Interviewer: What is the target?

Designer: A four-helix bundle protein from a Gemmatimonadaceae bacterium, possibly just one domain of it. The site is mostly helical surface, mixing nonpolar and charged side chains. All structures and binding outcomes here come from computation, not measurement.

Interviewer: The target reads: MPQGIKEDRIWRVTAYRLALYLADMAVIDTAALVADPRFAGKVPQLCDAAGSVAANIAEGYPRRSSKDRVKFYDYALTSLAETKSWYIQIRSALDGKVMDERLATMLSISRLVHTMMRSARKYGQILPPPASDEKESDSPPRRSA

The starting binder, a 91-residue minibinder, reads: DEIIDEIVDELIKLVEKNVKDDIDDDDRKQLKRFLKALLKTVSKHFTEKQLRKIIKAIKKKLNKKPKNMEEAMEIIKEVAREFMREIELPD

Backbone model:
Amino acid sequence: MPQGIKEDRIWRVTAYRLALYLADMAVIDTAALVADPRFAGKVPQLCDAAGSVAANIAEGYPRRSSKDRVKFYDYALTSLAETKSWYIQIRSALDGKVMDERLATMLSISRLVHTMMRSARKYGQILPPPASDEKESDSPPRRSA
Amino acid sequence: DEIIDEIVDELIKLVEKNVKDDIDDDDRKQLKRFLKALLKTVSKHFTEKQLRKIIKAIKKKLNKKPKNMEEAMEIIKEVAREFMREIELPD
Repeated sequence: MPQGIKEDRIWRVTAYRLALYLADMAVIDTAALVADPRFAGKVPQLCDAAGSVAANIAEGYPRRSSKDRVKFYDYALTSLAETKSWYIQIRSALDGKVMDERLATMLSISRLVHTMMRSARKYGQILPPPASDEKESDSPPRRSA
Repeated sequence: DEIIDEIVDELIKLVEKNVKDDIDDDDRKQLKRFLKALLKTVSKHFTEKQLRKIIKAIKKKLNKKPKNMEEAMEIIKEVAREFMREIELPD
């Protein structure tokens, strides 16, 4: 990863890192399918939906308004559901272990984003959890400005 | 981009040399599209030195003489996934 992103606070957001990972895995998983008539139309849809998960988390993260943060995190969940649907539609072209890992990754992202939405509703502008959504329940996020 | 094209050409030659089945022109075109799509993502995350480590890892795995281009492409994908997991997944 470029050094500049590692210095950005969003790099400590687990949901964001997993979403970037999902987006990059989508490209790797479908690289052999770009010219397959059965899947070629689905490849761009999958990759765009997967990229939108991370993009929406990044859009919500710096928002000062709780309503705006919750809105963009909800868009991230919508993109995630779309990504899951496209993965299921191409599952015959994937190793079963790869498919299982992607489903587990998407479930983890979903759980983390829901926790971020609950925190945003309760505390306004907050930092998303760094490593595990269960651990920050003992330390409520700080509200800024 | 010139470096990516060089790596693509090198990997095509490695696949052609190590795959048991013959690779025809349509296979080579498919392989080239696959490698370009893959390296577009992978190269964003790695220096040229790190990309050479990935190529060495691919070469070692291809020495097992995959039967066909599909098996070679699976090997290349899994090596790329291994390197990407190390840099993207949270600690």

How do they meet?

Designer: The binder's helix 2 lies along the target's Asp24, Val27, Ile28, Ala31 and Ala32. Its helix 4 and tail cover the target's Arg17, Tyr21 and Met25. This is our working design, and a variant replaces it only when predicted to bind better.

Interviewer: Would changing the binder's His45 to Phe, Arg81 to Tyr and Pro90 to Trp hurt binding?

Designer: Yes, it's predicted to hurt badly, with no reliable bound structure. His45 hydrogen-bonds to the target's Asp24, and Arg81 forms a salt bridge with its Asp29. Phenylalanine cannot donate that bond and tyrosine lacks the charge, which may explain the loss.

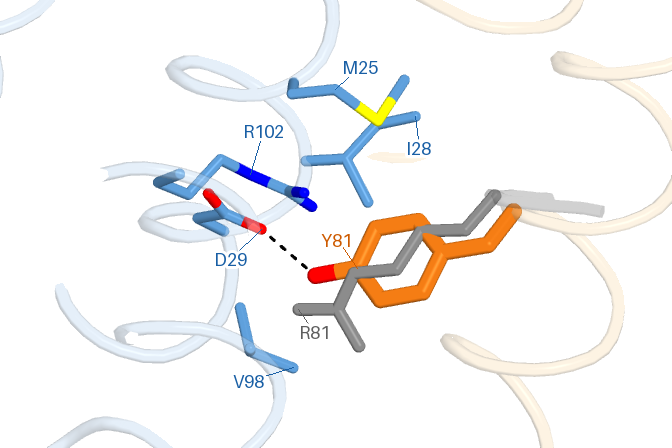
Arg81 to Tyr near the target's Met25, Asp29 and Arg102, with the old side chain gray, the new one orange and target residues blue. Dashes in these pictures mark polar contacts in a single prediction; the text goes by what most predictions agree on, which may be fewer bonds.

Interviewer: Is the variant with Leu38 to Val, Met84 to Asn and Leu89 to Pro worse than the working design?

Designer: Yes, far worse in the prediction, and its placement is uncertain. Met84 rests against the target's Asp24 and Met25, where asparagine offers less nonpolar surface. Proline could also distort the backbone where Leu89 hydrogen-bonds to the target's Arg17.

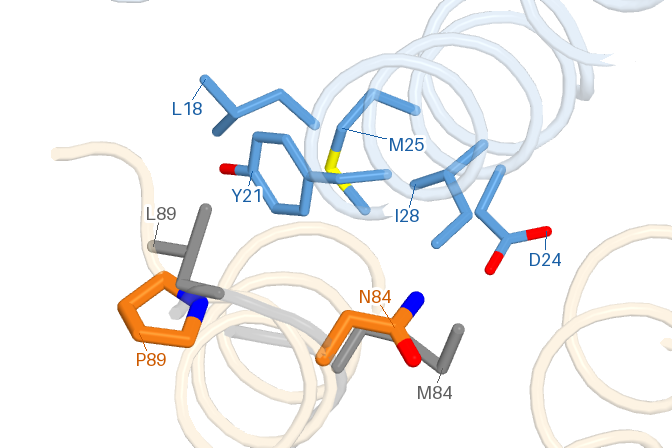
Met84 to Asn and Leu89 to Pro by the target's Tyr21, Asp24 and Met25.

Interviewer: Rate Arg33 to Thr, Met84 to Lys and Pro90 to Tyr as positive, negative or null for affinity.

Designer: Strongly negative, most likely; no convincing complex emerges. Lysine may put a poorly tolerated charge beside the target's Met25. The other changes could disturb Arg33's contact with the target's Ala35 and Pro90's with its Arg17 and Leu18.

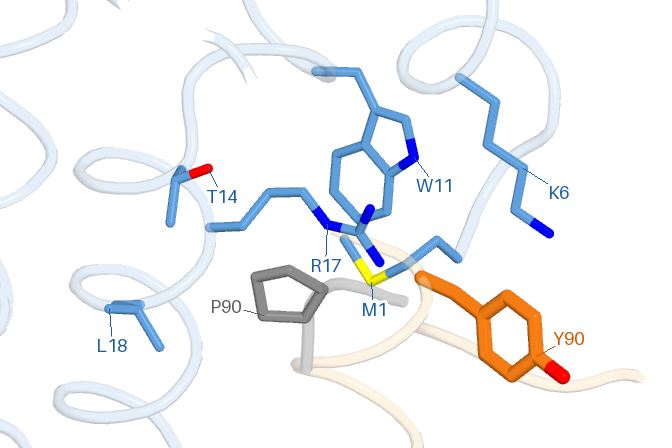
Pro90 to Tyr, overlaid on the earlier pose, near the target's Arg17 and Leu18.

Interviewer: Assess whether Arg85 to Ile with Glu88 to Lys damages binding.

Designer: It does; predicted binding suffers greatly, leaving no dependable pose. Isoleucine cannot keep Arg85's hydrogen bond to the target's Tyr21 or salt bridge to its Glu101. Lysine might seem a better neighbor than glutamate for the target's Asp24, but it doesn't rescue this pair.

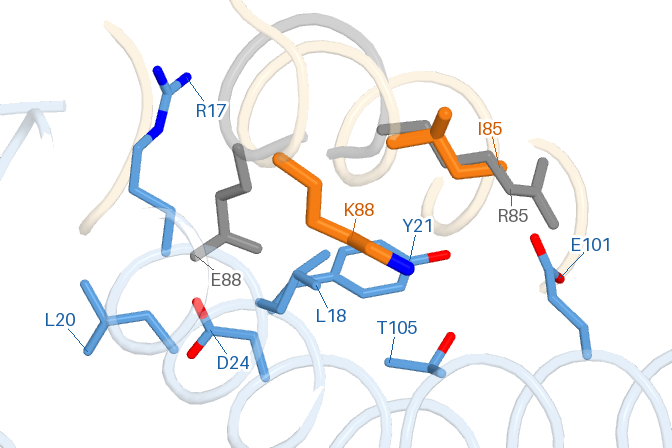
Arg85 to Ile and Glu88 to Lys, overlaid on the earlier pose, by the target's Tyr21, Asp24 and Glu101.

Interviewer: Would Arg28 to Thr with His45 to Arg weaken the binder's hold?

Designer: No, it's predicted to help, and this becomes the working design. Arg45 turns histidine's hydrogen bond with the target's Asp24 into a salt bridge and adds a backbone hydrogen bond to its Met1. The binder's position 28 has no lasting contact either way, so Arg45 is the likelier contributor, though it isn't tested alone.

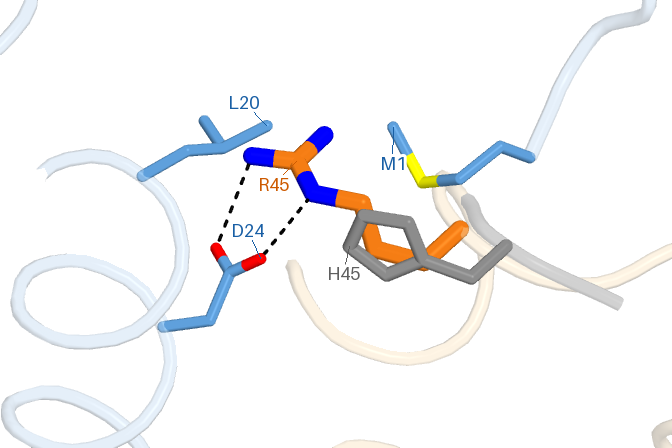
His45 to Arg beside the target's Met1 and Asp24.

Interviewer: Is a variant with Arg45 to Leu, Glu88 to Gln and Leu89 to Ile a poorer binder?

Designer: Yes, much poorer by prediction, with no trustworthy pose. Leucine forfeits the salt bridge to the target's Asp24, a plausible cause, although the other two changes alter side chains lying against its Tyr21.

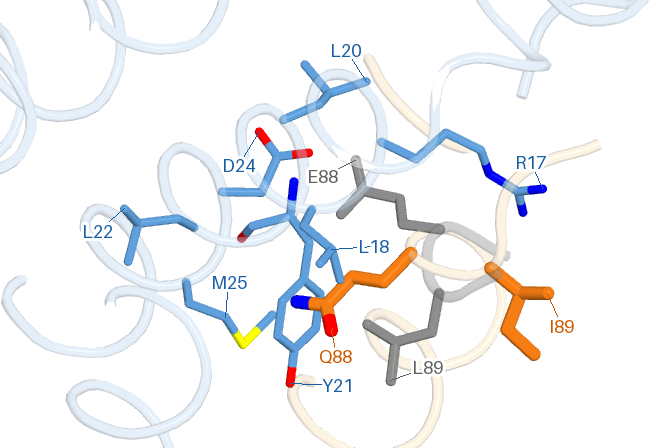
Glu88 to Gln and Leu89 to Ile, overlaid on the earlier pose, near the target's Arg17, Tyr21 and Asp24.

Interviewer: How would you rate Leu38 to Glu, Arg81 to Met and Ile87 to Met?

Designer: Most likely very negative; the binder finds no clear position. Glutamate would bring charge against the target's nonpolar Ile28, while Met81 cannot pair with its Asp29. Ile87's contact with the target's Met1 may change too.

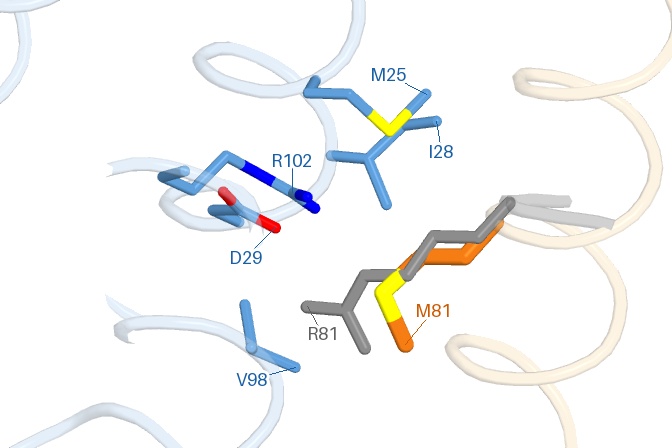
Arg81 to Met, overlaid on the earlier pose, near the target's Met25, Ile28 and Asp29.

Interviewer: Do Arg33 to Leu and Pro90 to Trp damage binding?

Designer: They do; computed binding falls sharply. Arg33 leans on the target's Ala35 and Pro90 on its Leu18. Leucine only grazes the target's Val34 and Ala35, and tryptophan its Arg17. Such modest contact losses don't fully explain the drop.

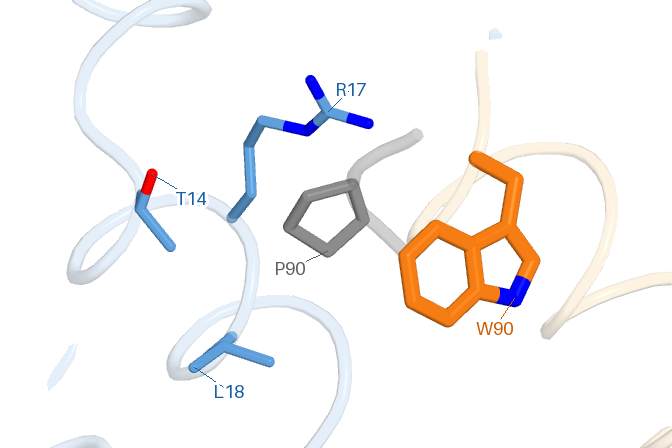
Pro90 to Trp near the target's Thr14, Arg17 and Leu18.

Interviewer: Would Phe34 to Leu, Arg45 to Lys and Arg85 to Phe hurt?

Designer: Yes, they're predicted to hurt severely, and the complex is left unresolved. Lysine keeps the charge facing the target's Asp24 but has fewer hydrogen-bond donors. Phe34's cover of the target's Ala31 and Ala32 and Arg85's contact with its Tyr21 are also at stake, so blame is unclear.

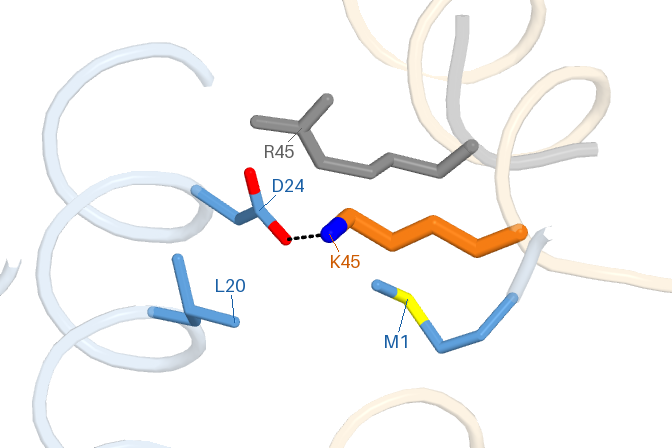
Arg45 to Lys beside the target's Met1 and Asp24.

Interviewer: Is the variant with Arg33 to Gln, Thr41 to Ala and Glu88 to Ile worse?

Designer: Yes, it's modelled as worse. Ile88 removes a negative charge near the target's Asp24 and lies against its Arg17, Leu20 and Tyr21, which looks reasonable. But Gln33 hardly reaches the target's Ala35, and Leu89 loses its backbone bond to the target's Arg17. Ala41 still touches the target's Val27.

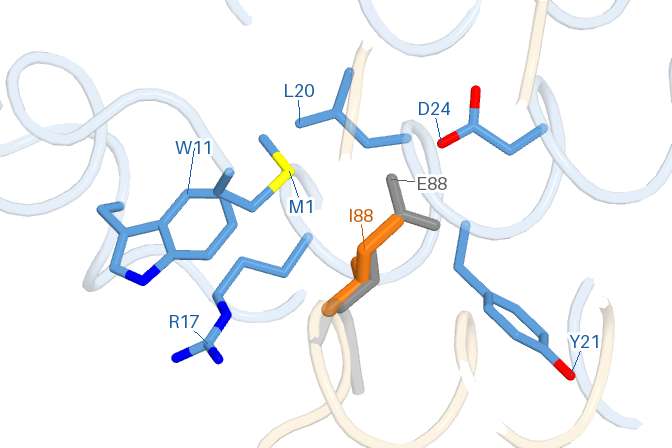
Glu88 to Ile among the target's Arg17, Leu20, Tyr21 and Asp24.

Interviewer: Positive, negative or null for Ala80 to Phe with Glu88 to Val?

Designer: Heavily negative, most likely. Despite its bulk, Phe80 merely brushes the target's Ile28, as alanine does. Valine misses the target's Leu20, which Glu88 reaches, and Arg45 no longer nestles against the target's Met1. The added bulk may simply fit poorly.

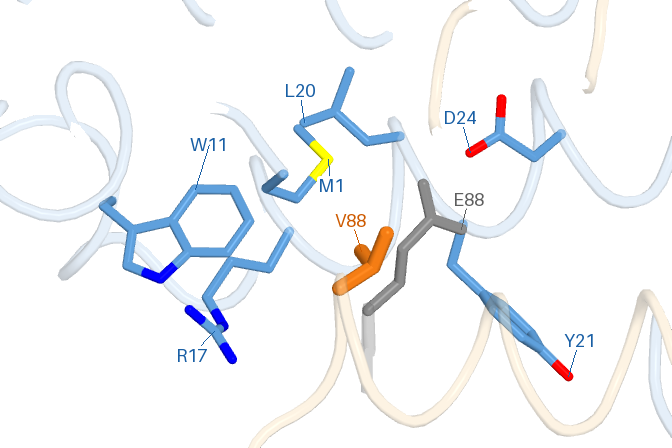
Glu88 to Val near the target's Arg17, Leu20 and Tyr21.

Interviewer: Assess whether Leu38 to Val, Met73 to Ile and Met84 to Ile damage binding.

Designer: They don't; predicted binding improves, and all three enter the working design. Ile84 keeps methionine's contacts with the target's Asp24, Met25 and Ile28 and adds its Tyr21. Val38 still meets the target's Ile28, while Ile73 largely withdraws from its Ala32. Broader nonpolar packing at 84 may be what helps.

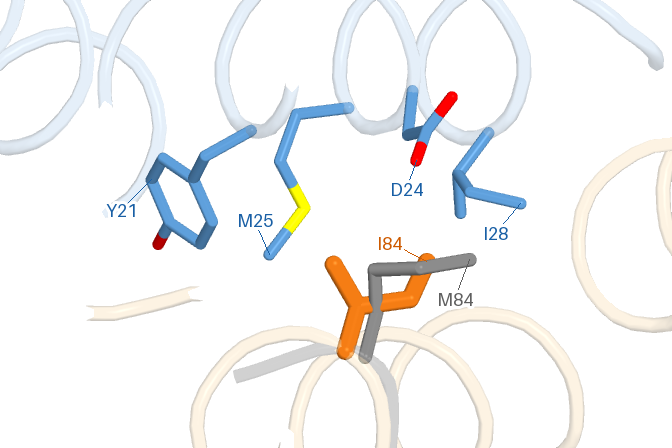
Met84 to Ile against the target's Tyr21, Asp24, Met25 and Ile28.

Interviewer: Would Arg33 to Val, Arg81 to Trp and Arg85 to Val loosen binding?

Designer: Yes, drastically, by the prediction, which yields no credible arrangement. Tryptophan cannot replace Arg81's salt bridge to the target's Asp29. The short valines may also lose the arginines' contacts with the target's Val34 and Tyr21.

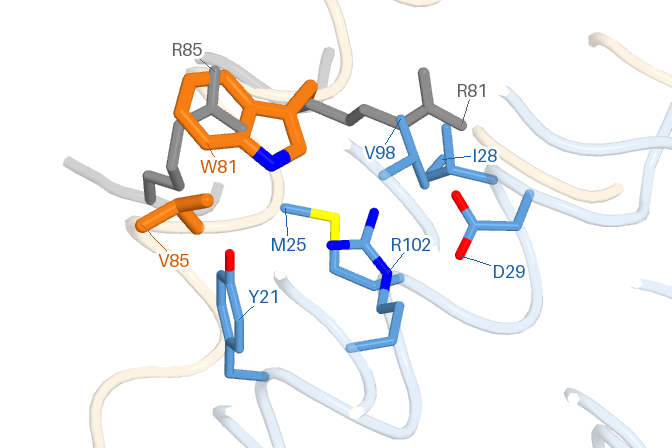
Arg81 to Trp and Arg85 to Val, overlaid on the earlier pose, by the target's Tyr21, Met25 and Asp29.

Interviewer: Does the variant with Ala37 to Ile, Arg85 to Leu and Glu88 to Asn bind worse?

Designer: Yes, it's expected to. Ile37 gains contact with the target's Ala31 and Val34, and Leu85 stays on its Tyr21. But Asn88 loses glutamate's hydrogen bond to that tyrosine's backbone, and Leu89 lets go of the target's Arg17 and Tyr21. Those losses may outweigh the gain.

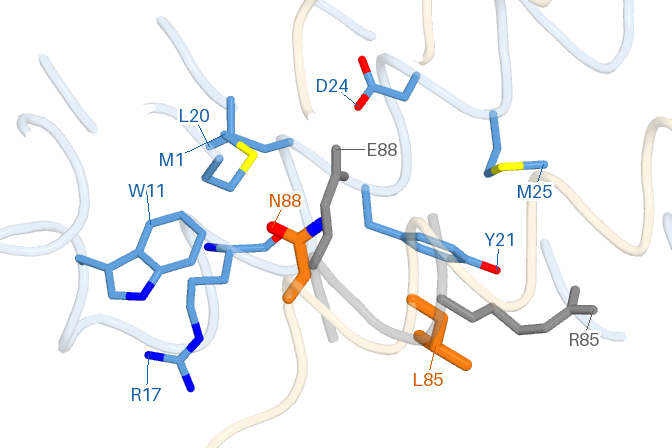
Arg85 to Leu and Glu88 to Asn near the target's Arg17 and Tyr21.

Interviewer: Rate Thr41 to Gln, Lys77 to Gln and Glu88 to Ile for affinity.

Designer: Positive, most likely, so the working design takes all three. Where their predecessors only touch, Gln41 hydrogen-bonds to the target's Asp24 and Gln77 to the backbone of its Ile28. Ile88 again removes like charge near the target's Asp24 and covers its Arg17, Leu20 and Tyr21. Since Ile88 also appears in a losing variant, its accompanying changes seem to matter.

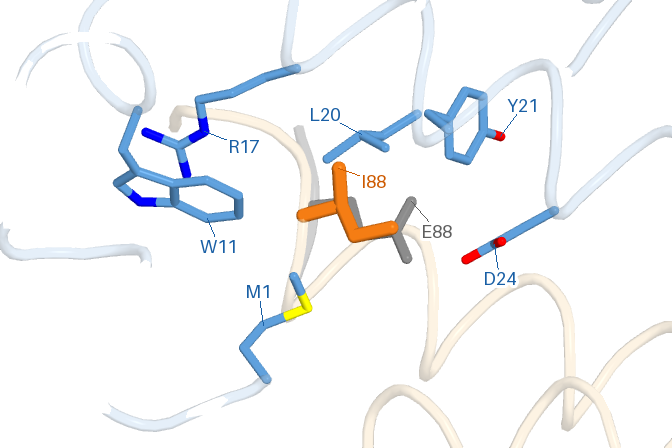
Glu88 to Ile beside the target's Arg17, Leu20, Tyr21 and Asp24.

Interviewer: Do Arg33 to Ser, Phe34 to Gln and Leu89 to Ile damage binding?

Designer: They do; modelled binding suffers greatly. Ser33 loses the target's Val34. Gln34 still meets the target's Ala31 and Ala32, but its polar amide probably suits them less than a ring. Ile89 keeps leucine's partners, while Ala80 and Ile84 slip off the target's Ile28.

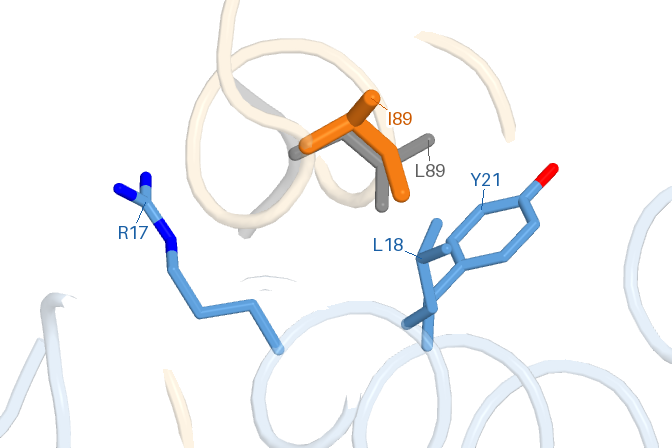
Leu89 to Ile by the target's Leu18 and Tyr21.

Interviewer: Would Asn18 to Tyr with Phe34 to Ala hurt?

Designer: Yes, it's predicted to hurt. The binder's position 18 makes no consistent contact before or after. Ala34 keeps the target's Ala31 but loses its Ala32, suggesting that this patch benefits from a large side chain.

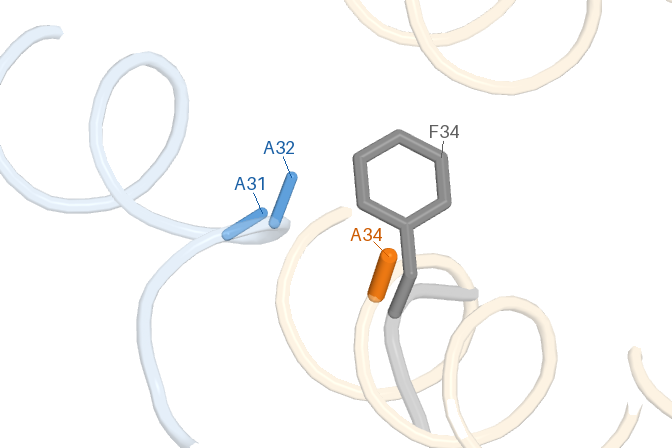
Phe34 to Ala facing the target's Ala31 and Ala32.

Interviewer: Is the variant with Ala37 to Gly, Gln41 to Lys and Arg81 to Lys worse?

Designer: Yes, far worse in the prediction, even though Lys41 forms a salt bridge with the target's Asp24 and Lys81 retains the one with its Asp29. Position 81 loses the target's Val98, and glycine may destabilize helix 2. The contacts alone don't account for so large a decline.

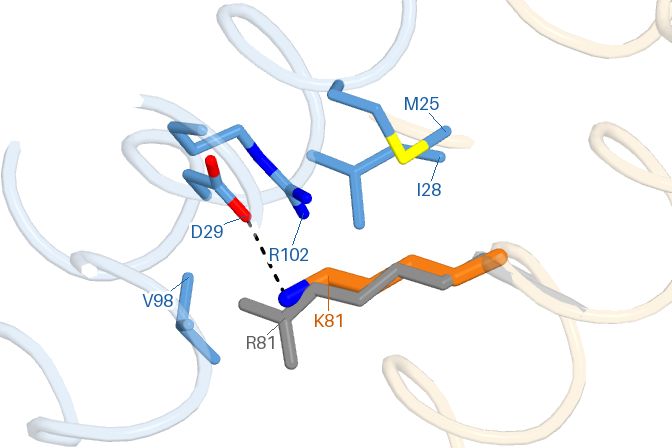
Arg81 to Lys near the target's Met25, Asp29 and Val98.

Interviewer: Which design comes out best overall?

Designer: The one combining Thr28, Val38, Gln41, Arg45, Ile73, Gln77, Ile84 and Ile88. It's predicted to bind far better than the start, with a confidently modelled interface.

Its sequence is: DEIIDEIVDELIKLVEKNVKDDIDDDDTKQLKRFLKAVLKQVSKRFTEKQLRKIIKAIKKKLNKKPKNMEEAIEIIQEVAREFIREIILPD

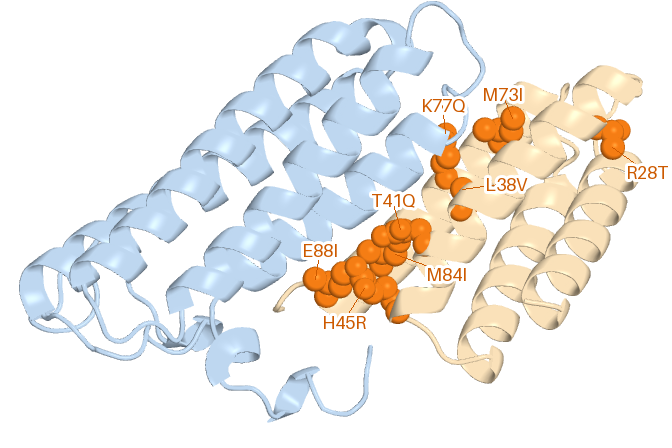
The final complex, with the target pale blue, the binder pale orange and side chains differing from the start as orange spheres.

Interviewer: What does this target want from a binder?

Designer: The predictions favor polar partners for its two aspartates: the binder's Arg45 and Gln41 for Asp24, and Arg81 for Asp29. The binder's Gln77 bonds to the target's backbone, and its Arg85 pairs with the target's Glu101.

Around these, they favor nonpolar packing: the binder's Phe34 over the target's Ala31 and Ala32, Val38 and Ile84 around the target's Ile28, and Ile88 and Leu89 on the target's Tyr21.

They argue against polar residues at the binder's 34 or 84, aromatic bulk at 80 or 90, and replacing arginine at 33, 45, 81 or 85, even with lysine at 45 or 81. Every variant combines changes, so these preferences remain inferences.